Reading the interface of a minibinder, swap by swap

The target is a 3'(2'),5-bisphosphonucleoside 3'(2')-phosphohydrolase from Myxococcota. The site is a mostly helical surface where charged side chains lie among nonpolar ones, and the binder is a 94-residue minibinder. Every structure and outcome here is a computed prediction, with no experiment to confirm it.

Target sequence: MAAGDGGAVAGRRRPGRPRGQLLPAERRDGEVQRRAGGRGGRAGAAVGAQRGDGRRDPAAALAARGQQLSLDRELACAIELARLAGAEAARMQRAELGVEMKPGDEPVTVADRRASELIVAGLAESFPGDPVISEELPPAPGALGAPRVWLVDPIDGTKDFIRGEDGYSVMIGLACDGVPTLGVVYQPAIDRLFWGTPAGSVVVHEGQTRRLAVSEVAAAADVRLVASKSHRARELDHVKRELGIDNELNIGSVGVKLCVIAAGLRDLYVNPAAKTKVWDTCAPEAILAPAGGRLSDLFGNPIDYTRELAHRRGLVASNGRVHDEVIAKLAPLFAHMVR

Starting binder sequence: GEKLAKALEKLYKKYPKFSNKESVEILARELKSGDALEEVEKILKIRIKFLEKSPEKDDPEVKKAIKHLKKLKKAVKKYRKGEFKDSDLDDVLD

Here is the predicted structure of the unmutated complex.
Amino acid sequence: MAAGDGGAVAGRRRPGRPRGQLLPAERRDGEVQRRAGGRGGRAGAAVGAQRGDGRRDPAAALAARGQQLSLDRELACAIELARLAGAEAARMQRAELGVEMKPGDEPVTVADRRASELIVAGLAESFPGDPVISEELPPAPGALGAPRVWLVDPIDGTKDFIRGEDGYSVMIGLACDGVPTLGVVYQPAIDRLFWGTPAGSVVVHEGQTRRLAVSEVAAAADVRLVASKSHRARELDHVKRELGIDNELNIGSVGVKLCVIAAGLRDLYVNPAAKTKVWDTCAPEAILAPAGGRLSDLFGNPIDYTRELAHRRGLVASNGRVHDEVIAKLAPLFAHMVR
Amino acid sequence: GEKLAKALEKLYKKYPKFSNKESVEILARELKSGDALEEVEKILKIRIKFLEKSPEKDDPEVKKAIKHLKKLKKAVKKYRKGEFKDSDLDDVLD
């Protein structure tokens, strides 16, 4: 599928023109439910919670905890909440309601707080034993250490939201034993819905459902880079020179950047000066990984969802195929961060 | 139940502003198999609360949607408790 590089459609106001086929969800429906106990099977469980490429196996983590392997209830709830919060955010964006500035010129909107309230209350209703960490609310001590934790960014890409642009998203992720296991990323402005579970990753857009798969780009020199719009790091120019690349697309939402990689529309995201938090990456990692992609820090290590909220060693997301080469080329440039 | 799943699908088609095809497909499957009935109840409760707090809550179509969703939620609860009768859905399926 090569039509994604046909001009201005990749990851901006025009990402709504994917040519992907509607992939029926029925191929994985009732069978997965009836075989929930089989997902922690010998192959996945035998390698434990981590694979040789540094990526954790979400199915093994669920099986090791004796939890329900079907995530249908969690997914239905997360999709419902993402769409409700997204509808509210889009309504408020059109009405130009409420922008407030925090100290340090960080914008916050009434929409951020309203979306957070709606999502947090809904998760508490459906899963009262699960902690919920939202960008708009500080977490209770120890929440990251819980066996199941919901990580919410009610509006990712707030500057796009304020500008009336379409590059923001609602993000709801579930981490199980520190492994991103379920994720929903919803772009209300264009009604594009991504989700992922261990059974696979999907996009719904313009009435069509398509299974996600990363691109087949195999060399770092051939990647199509996606990068931050408003917080683009100067170090990114060094990255592009080291990789020998020039093709760059800028998108506001971290979730959308990773999801366009999951969709095969882009191949690499690098943010060497990331100031993001675990709630910015949980949902899209849970979407990217089943699509064949990979997220790590600049040194190839998995993101730690158990101890700290902040990302301290940068972010690299890719189609998986280029990941080790990219890390090998970039890690020496940033060796000073490893302390 | 099959009848509960049909009622859920009918309500989301009838009120497309509140349609969520992906959640409906998951929930309808759960209603047919009888699995996760309590979660279906909770999701219906979430949708009802959202509509009741909406700026459009006094719109006649929103009021009808709330009424029908409440009836379906009550029917799901009865089904979960073994008290369900087909007549519990008469107004919803009409």

The binder's helices 2 and 3 face target helices that include Asp72 to Arg91 and Leu118 to Ser126. Each round makes one or more swaps in the incumbent, the best binder so far.

Do E39I, R47Y, K49R and F50H, all in helix 3, weaken the interaction? Yes, the predicted interaction weakens greatly, and the starting design stays. Beforehand, binder Glu39 hydrogen-bonds to target Ser126, Arg47 forms a salt bridge with target Glu80, Lys49 grazes target Glu125, and Phe50 rests on target Leu84 and Leu118. The variant cannot be placed reliably, and no single swap can be blamed.

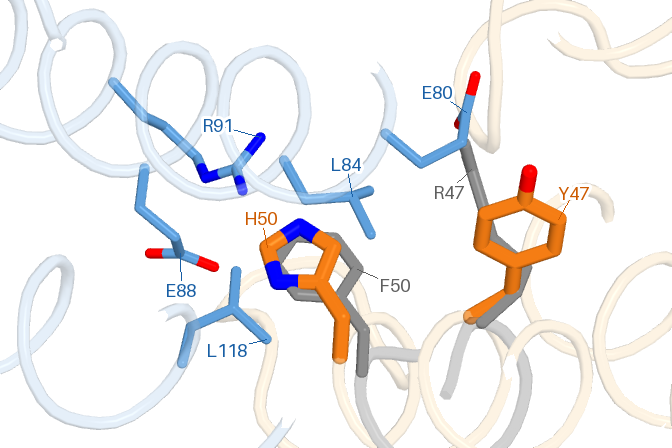
F50H and R47Y, with old side chains gray and new ones orange, beside target Glu80, Leu84 and Leu118 in blue. Dashes in these pictures mark polar contacts in a single prediction; the description keeps to bonds found in a majority of the models.

In which direction does the loop swap N20G shift affinity? Upward; predicted affinity rises, and this becomes the incumbent. Binder Asn20 hydrogen-bonds to target Glu80 and Arg83, whereas glycine only brushes Arg83. Binder Ser23 also loses its bond to the backbone of target Ala76, and binder Arg47 leaves target Leu84. Lost contacts do not explain a gain, though glycine's flexibility may help the loop settle.

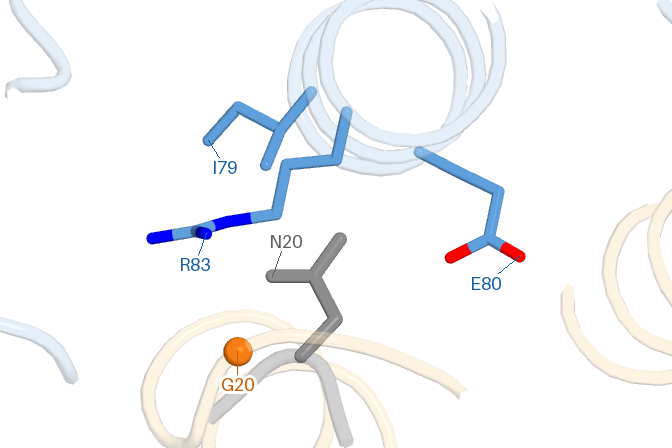
N20G beside target Ile79, Glu80 and Arg83.

What is the expected affinity change for K57R? None to speak of, so the incumbent stays. Neither lysine nor arginine makes a lasting target contact from this loop position, and the positive charge is preserved.

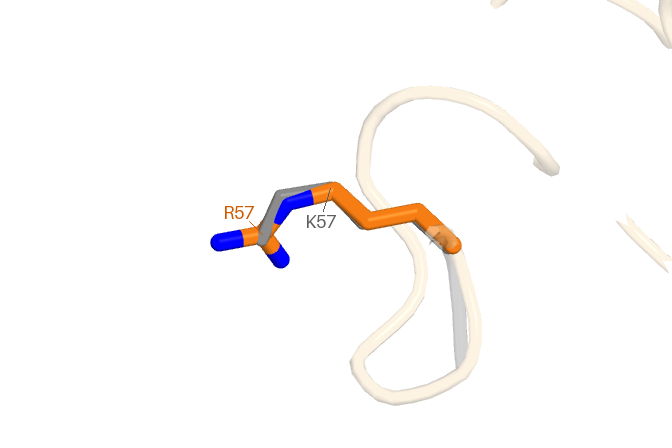
K57R, with the old binder laid onto the new pose and no target residue near enough to draw.

Should I46L go forward into affinity maturation? No; it is predicted to undermine binding severely. Binder Ile46, in helix 3, nestles against target Leu81 and Gly122, while the leucine variant has no dependable pose. The two side chains match in size but branch differently, which suggests that shape matters here.

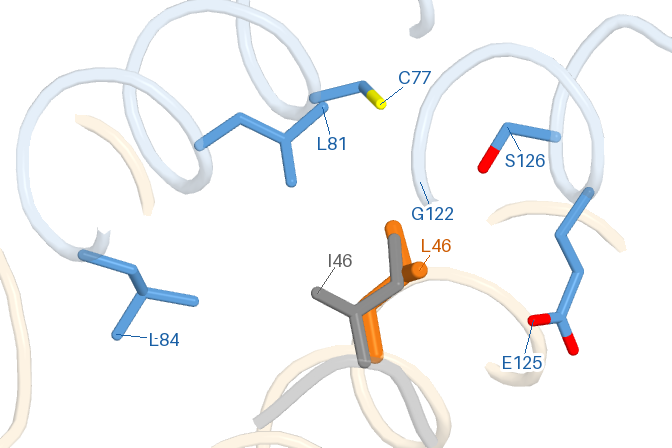
I46L beside target Cys77, Leu81, Leu84 and Gly122.

True or false: E22Q, I26V, E39G and K45S together change binding very little? False; modelled binding deteriorates sharply. The swaps remove salt bridges from binder Glu22, Glu39 and Lys45 to target Arg83, Arg73 and Glu125, respectively, and shorten binder Ile26, which lies on target Ala76. No convincing complex remains, plausibly because both helices lose charge pairing.

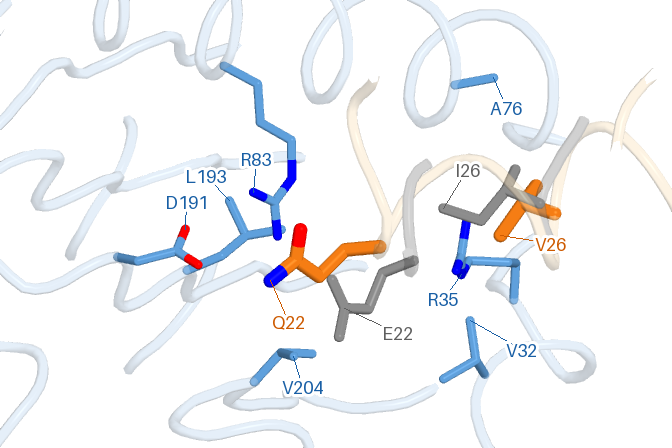
E22Q and I26V, laid onto the earlier pose, near target Ala76, Arg83 and Val204.

Does G20D weaken the interaction? Yes, the computed interaction is far weaker, and the binder's placement becomes uncertain. Binder Gly20 skims target Arg83, so an aspartate might look like a natural partner. Target Glu80 is also near this loop, however, and may repel the added negative charge.

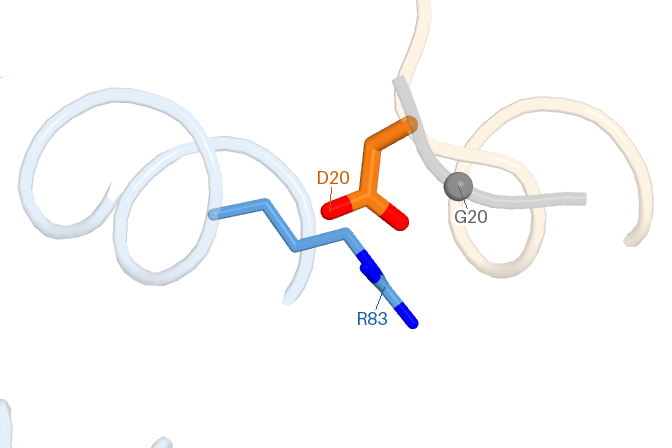
G20D, laid onto the earlier pose, near target Arg83.

Which way do I26D, R29T, F50M and P55W move affinity? Downward; predicted affinity drops steeply, with no reliable pose. In the incumbent, Ile26 meets target Ala76, Phe50 covers target Leu84 and Leu118, Pro55 touches target Arg91 from a loop, and Arg29 has no regular partner. Putting a charge against nonpolar Ala76 could be costly, but that effect is not isolated.

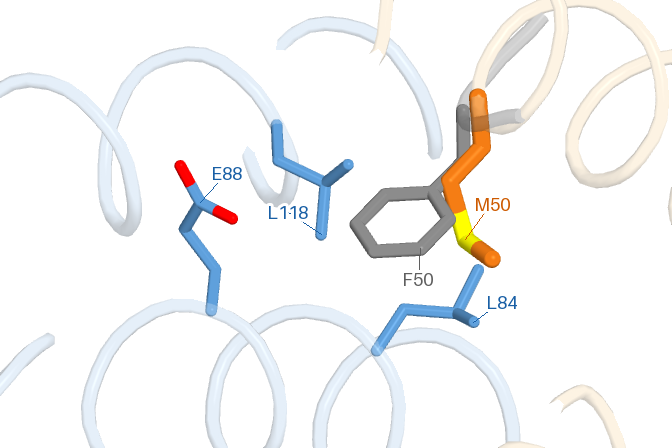
F50M, laid onto the earlier pose, near target Leu84, Glu88 and Leu118.

What affinity change is expected from I26V, R29S, K42T and K45R? A large decrease. In helix 2, valine shortens the side chain facing target Ala76, and serine replaces an unengaged arginine. In helix 3, both replaced lysines lie against target Glu125, with Lys45 forming a salt bridge. Arginine keeps that positive charge, but without a trustworthy pose the cause stays unresolved.

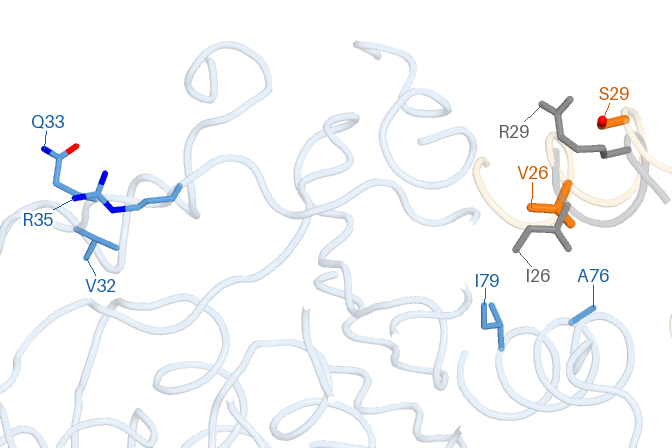
I26V and R29S near target Val32, Gln33, Arg35, Ala76 and Ile79.

Should E22Q alone be carried forward? No; it is predicted to damage binding badly, leaving no settled pose. Binder Glu22, in helix 2, forms a salt bridge with target Arg83 and leans on target Val204. Glutamine is similar in size but neutral, so the charge appears to be what counts. This loss could also suffice to explain the earlier combination containing E22Q.

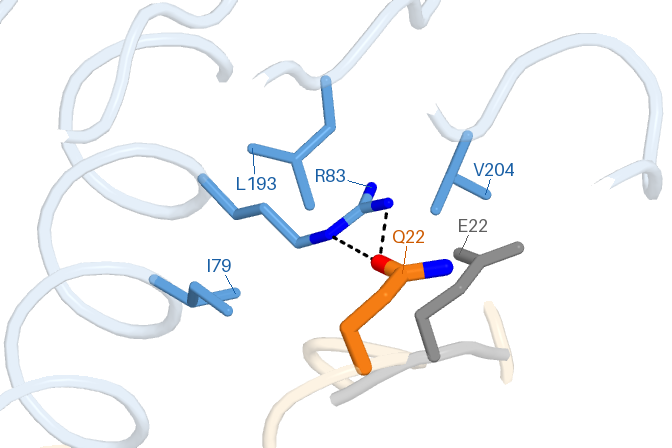
E22Q beside target Ile79, Arg83, Leu193 and Val204.

True or false: compared with the incumbent, I46T changes binding very little? False; predicted binding falls heavily, and no clear arrangement emerges. Threonine branches as isoleucine does, but is shorter and brings a hydroxyl toward target Leu81 and Gly122. Taken with I46L, this suggests that the spot needs both isoleucine's shape and its nonpolar bulk.

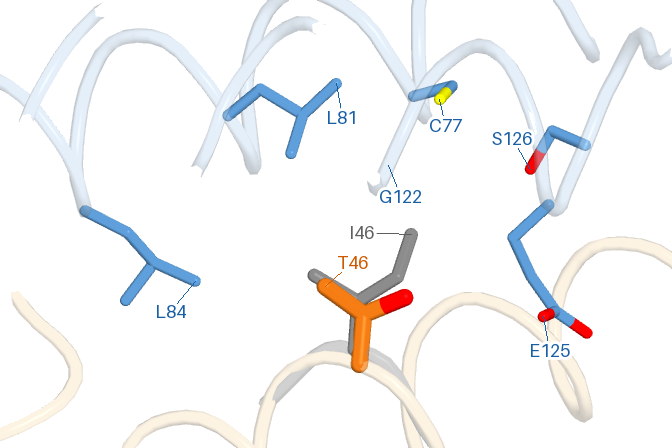
I46T, laid onto the earlier pose, near target Cys77, Leu81 and Gly122.

Does G20Y weaken the interaction? Yes, the modelled interaction weakens, though less than with aspartate. Tyrosine lies against target Arg83, which glycine hardly reaches, but the binder shifts. Its Lys42 gains a hydrogen bond to the backbone of target Glu125, while its Ile46 loses touch with target Gly122. The ring may gain local contact at the expense of helix 3's fit.

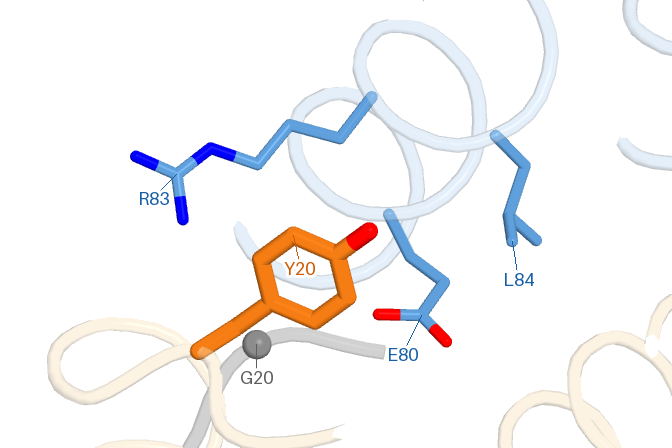
G20Y beside target Glu80, Arg83 and Leu84.

In which direction does R29Y, in helix 2, shift affinity? Downward; predicted affinity drops a long way. Binder Arg29 has no persistent target contact in the incumbent, and the tyrosine variant cannot be positioned with confidence. The contacts do not explain this result.

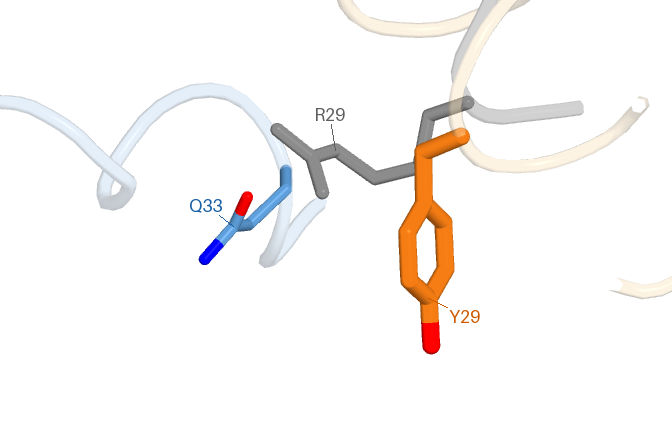
R29Y, laid onto the earlier pose, near target Gln33.

What is the expected affinity change for F18Y, G20N, E30M and R47Y together? An increase, and all four pass into the new incumbent. The pose shifts, and the restored binder Asn20 hydrogen-bonds to target Arg83 and the backbone of target Ile79. Binder Met30 lies along target Asp72 and Arg73, replacing a glutamate that only grazes Asp72 and may be repelled by it. Binder Tyr47 trades arginine's salt bridge to target Glu80 for nonpolar contact with target Leu84. Loop position 18 has no steady contact before or after. No swap earns the credit alone, and the return of Asn20 suggests that a residue's value depends on its neighbours.

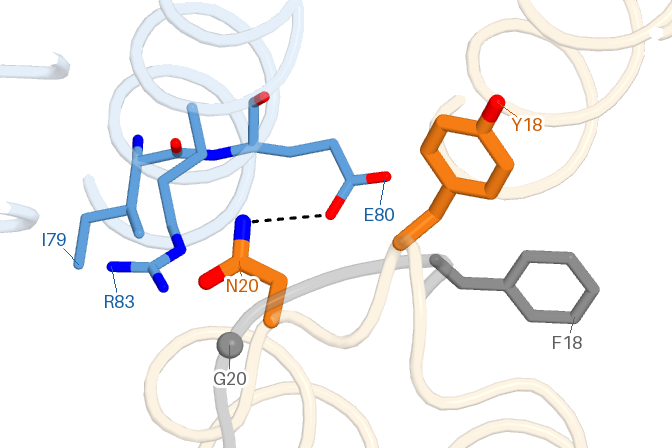
G20N and F18Y, with the old binder laid onto the new pose, near target Ile79, Glu80 and Arg83.

Should N20W, I43N, I46M and Y47H be adopted? No; together they reduce predicted binding. Binder Trp20 spreads over target Arg83, Tyr186 and Leu193 but gives up asparagine's hydrogen bonds. Binder Ile43 sits against target Ala76, Cys77 and Glu80, whereas Asn43 bonds to the Ala76 backbone and packs only against Glu80. Binder Met46 keeps isoleucine's partners, and His47 leaves target Leu84 to hydrogen-bond with Glu80. The binder shifts, and its Ser23 loses a bond to Glu80. Poorer nonpolar packing along helix 3 may outweigh the new contacts.

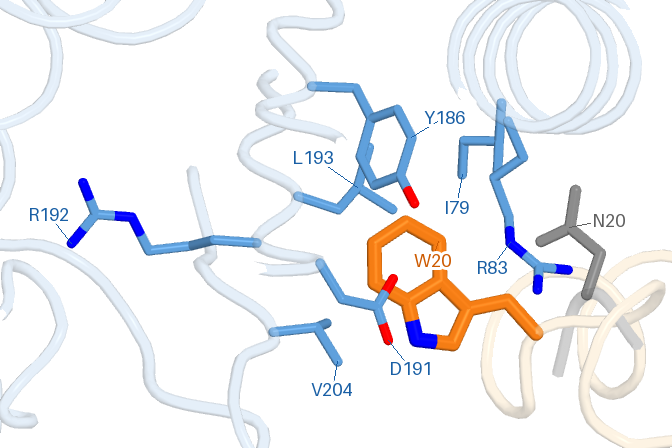
N20W beside target Ile79, Arg83, Tyr186 and Leu193.

True or false: E39Q changes binding very little? False; predicted binding improves, and the swap joins the incumbent. In helix 3, glutamine lies against target Arg73 and hydrogen-bonds to target Ser126, just as glutamate does. A negative charge therefore seems unnecessary here. The pose moves, but these unchanged contacts do not account for the gain.

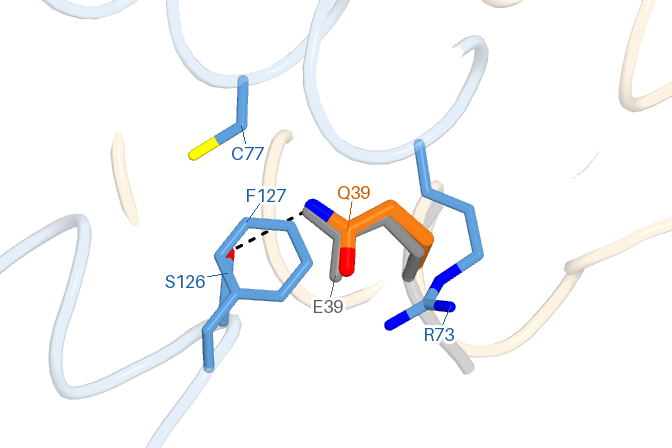
E39Q beside target Arg73, Cys77, Ser126 and Phe127.

Does L27M weaken the interaction? No, the predicted interaction tightens, and the swap is kept. Both leucine and methionine only brush target Ala76 from helix 2, so the benefit looks indirect. As the binder resettles, its Asn20 comes to rest on target Glu80, while its Ser23 and Gln39 gain hydrogen bonds to the backbones of target Ala76 and Arg73, respectively.

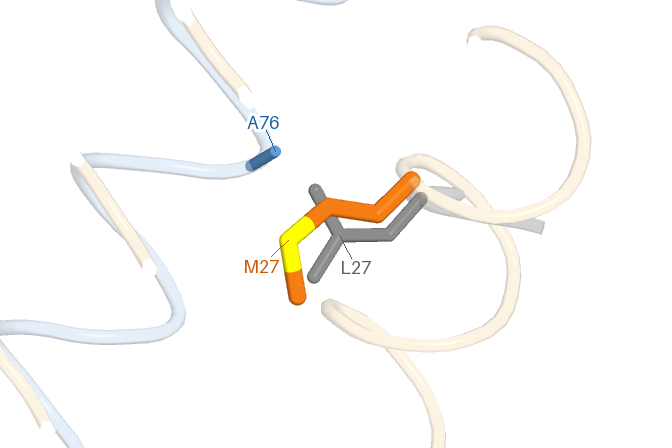
L27M beside target Ala76.

Which way do S23A, K45M, F50S and E56D shift affinity? Downward; predicted affinity drops sharply, and the incumbent stays. Binder Ala23 lacks the hydroxyl that bonds to target Glu80 and the Ala76 backbone. Binder Met45 loses the salt bridge to target Glu125, and Ser50 still reaches target Leu84 but no longer Leu118. Loop position 56 stays unengaged, while binder Gln39 loses its bond to the backbone of target Arg73. These losses may well add up, but their shares are unknown.

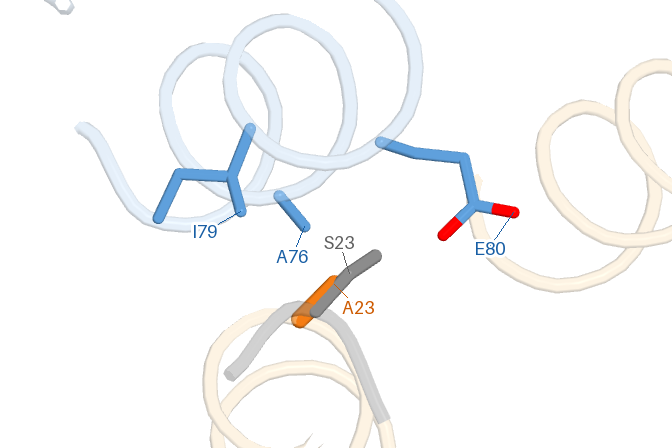
S23A beside target Ala76, Ile79 and Glu80.

The best design overall is the incumbent established by L27M, and it is predicted to bind far better than the start. It carries F18Y, L27M, E30M, E39Q and R47Y, with position 20 back at its original asparagine.

Final binder sequence: GEKLAKALEKLYKKYPKYSNKESVEIMARMLKSGDALEQVEKILKIYIKFLEKSPEKDDPEVKKAIKHLKKLKKAVKKYRKGEFKDSDLDDVLD

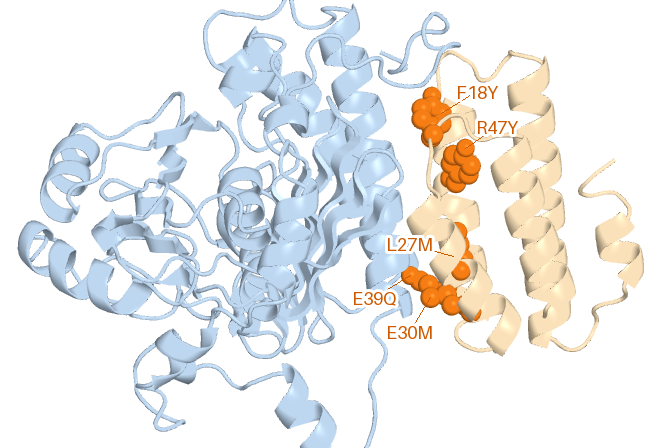
The final complex, with the target pale blue, the binder pale orange and side chains that differ from the start as orange spheres.

Against this target, the predictions favor a nonpolar face on binder helix 3: Ile43 on target Ala76 and Cys77, Ile46 on target Leu81 and Gly122, and the rings of Tyr47 and Phe50 on target Leu84, with Phe50 reaching target Leu118. On helix 2, Ile26 and Met30 cover the target's surface from Asp72 to Ala76, while methionine at 27 appears to help the seating.

Around this packing, they favor matched polar partners. Binder Glu22 pairs with target Arg83, Lys45 with target Glu125 and, in the final pose, Arg29 with target Asp72. Neutral side chains supply hydrogen bonds: binder Asn20 and Ser23 to target Glu80, Gln39 to target Ser126 and the Arg73 backbone, and Tyr18 to target Arg91. Single swaps directly support binder Glu22, Met27, Arg29, Gln39 and Ile46; the other choices rest on contacts and combined swaps. The predictions argue against neutralizing binder position 22, leucine or threonine at 46, tyrosine at 29, and an acidic or bulky aromatic side chain at 20.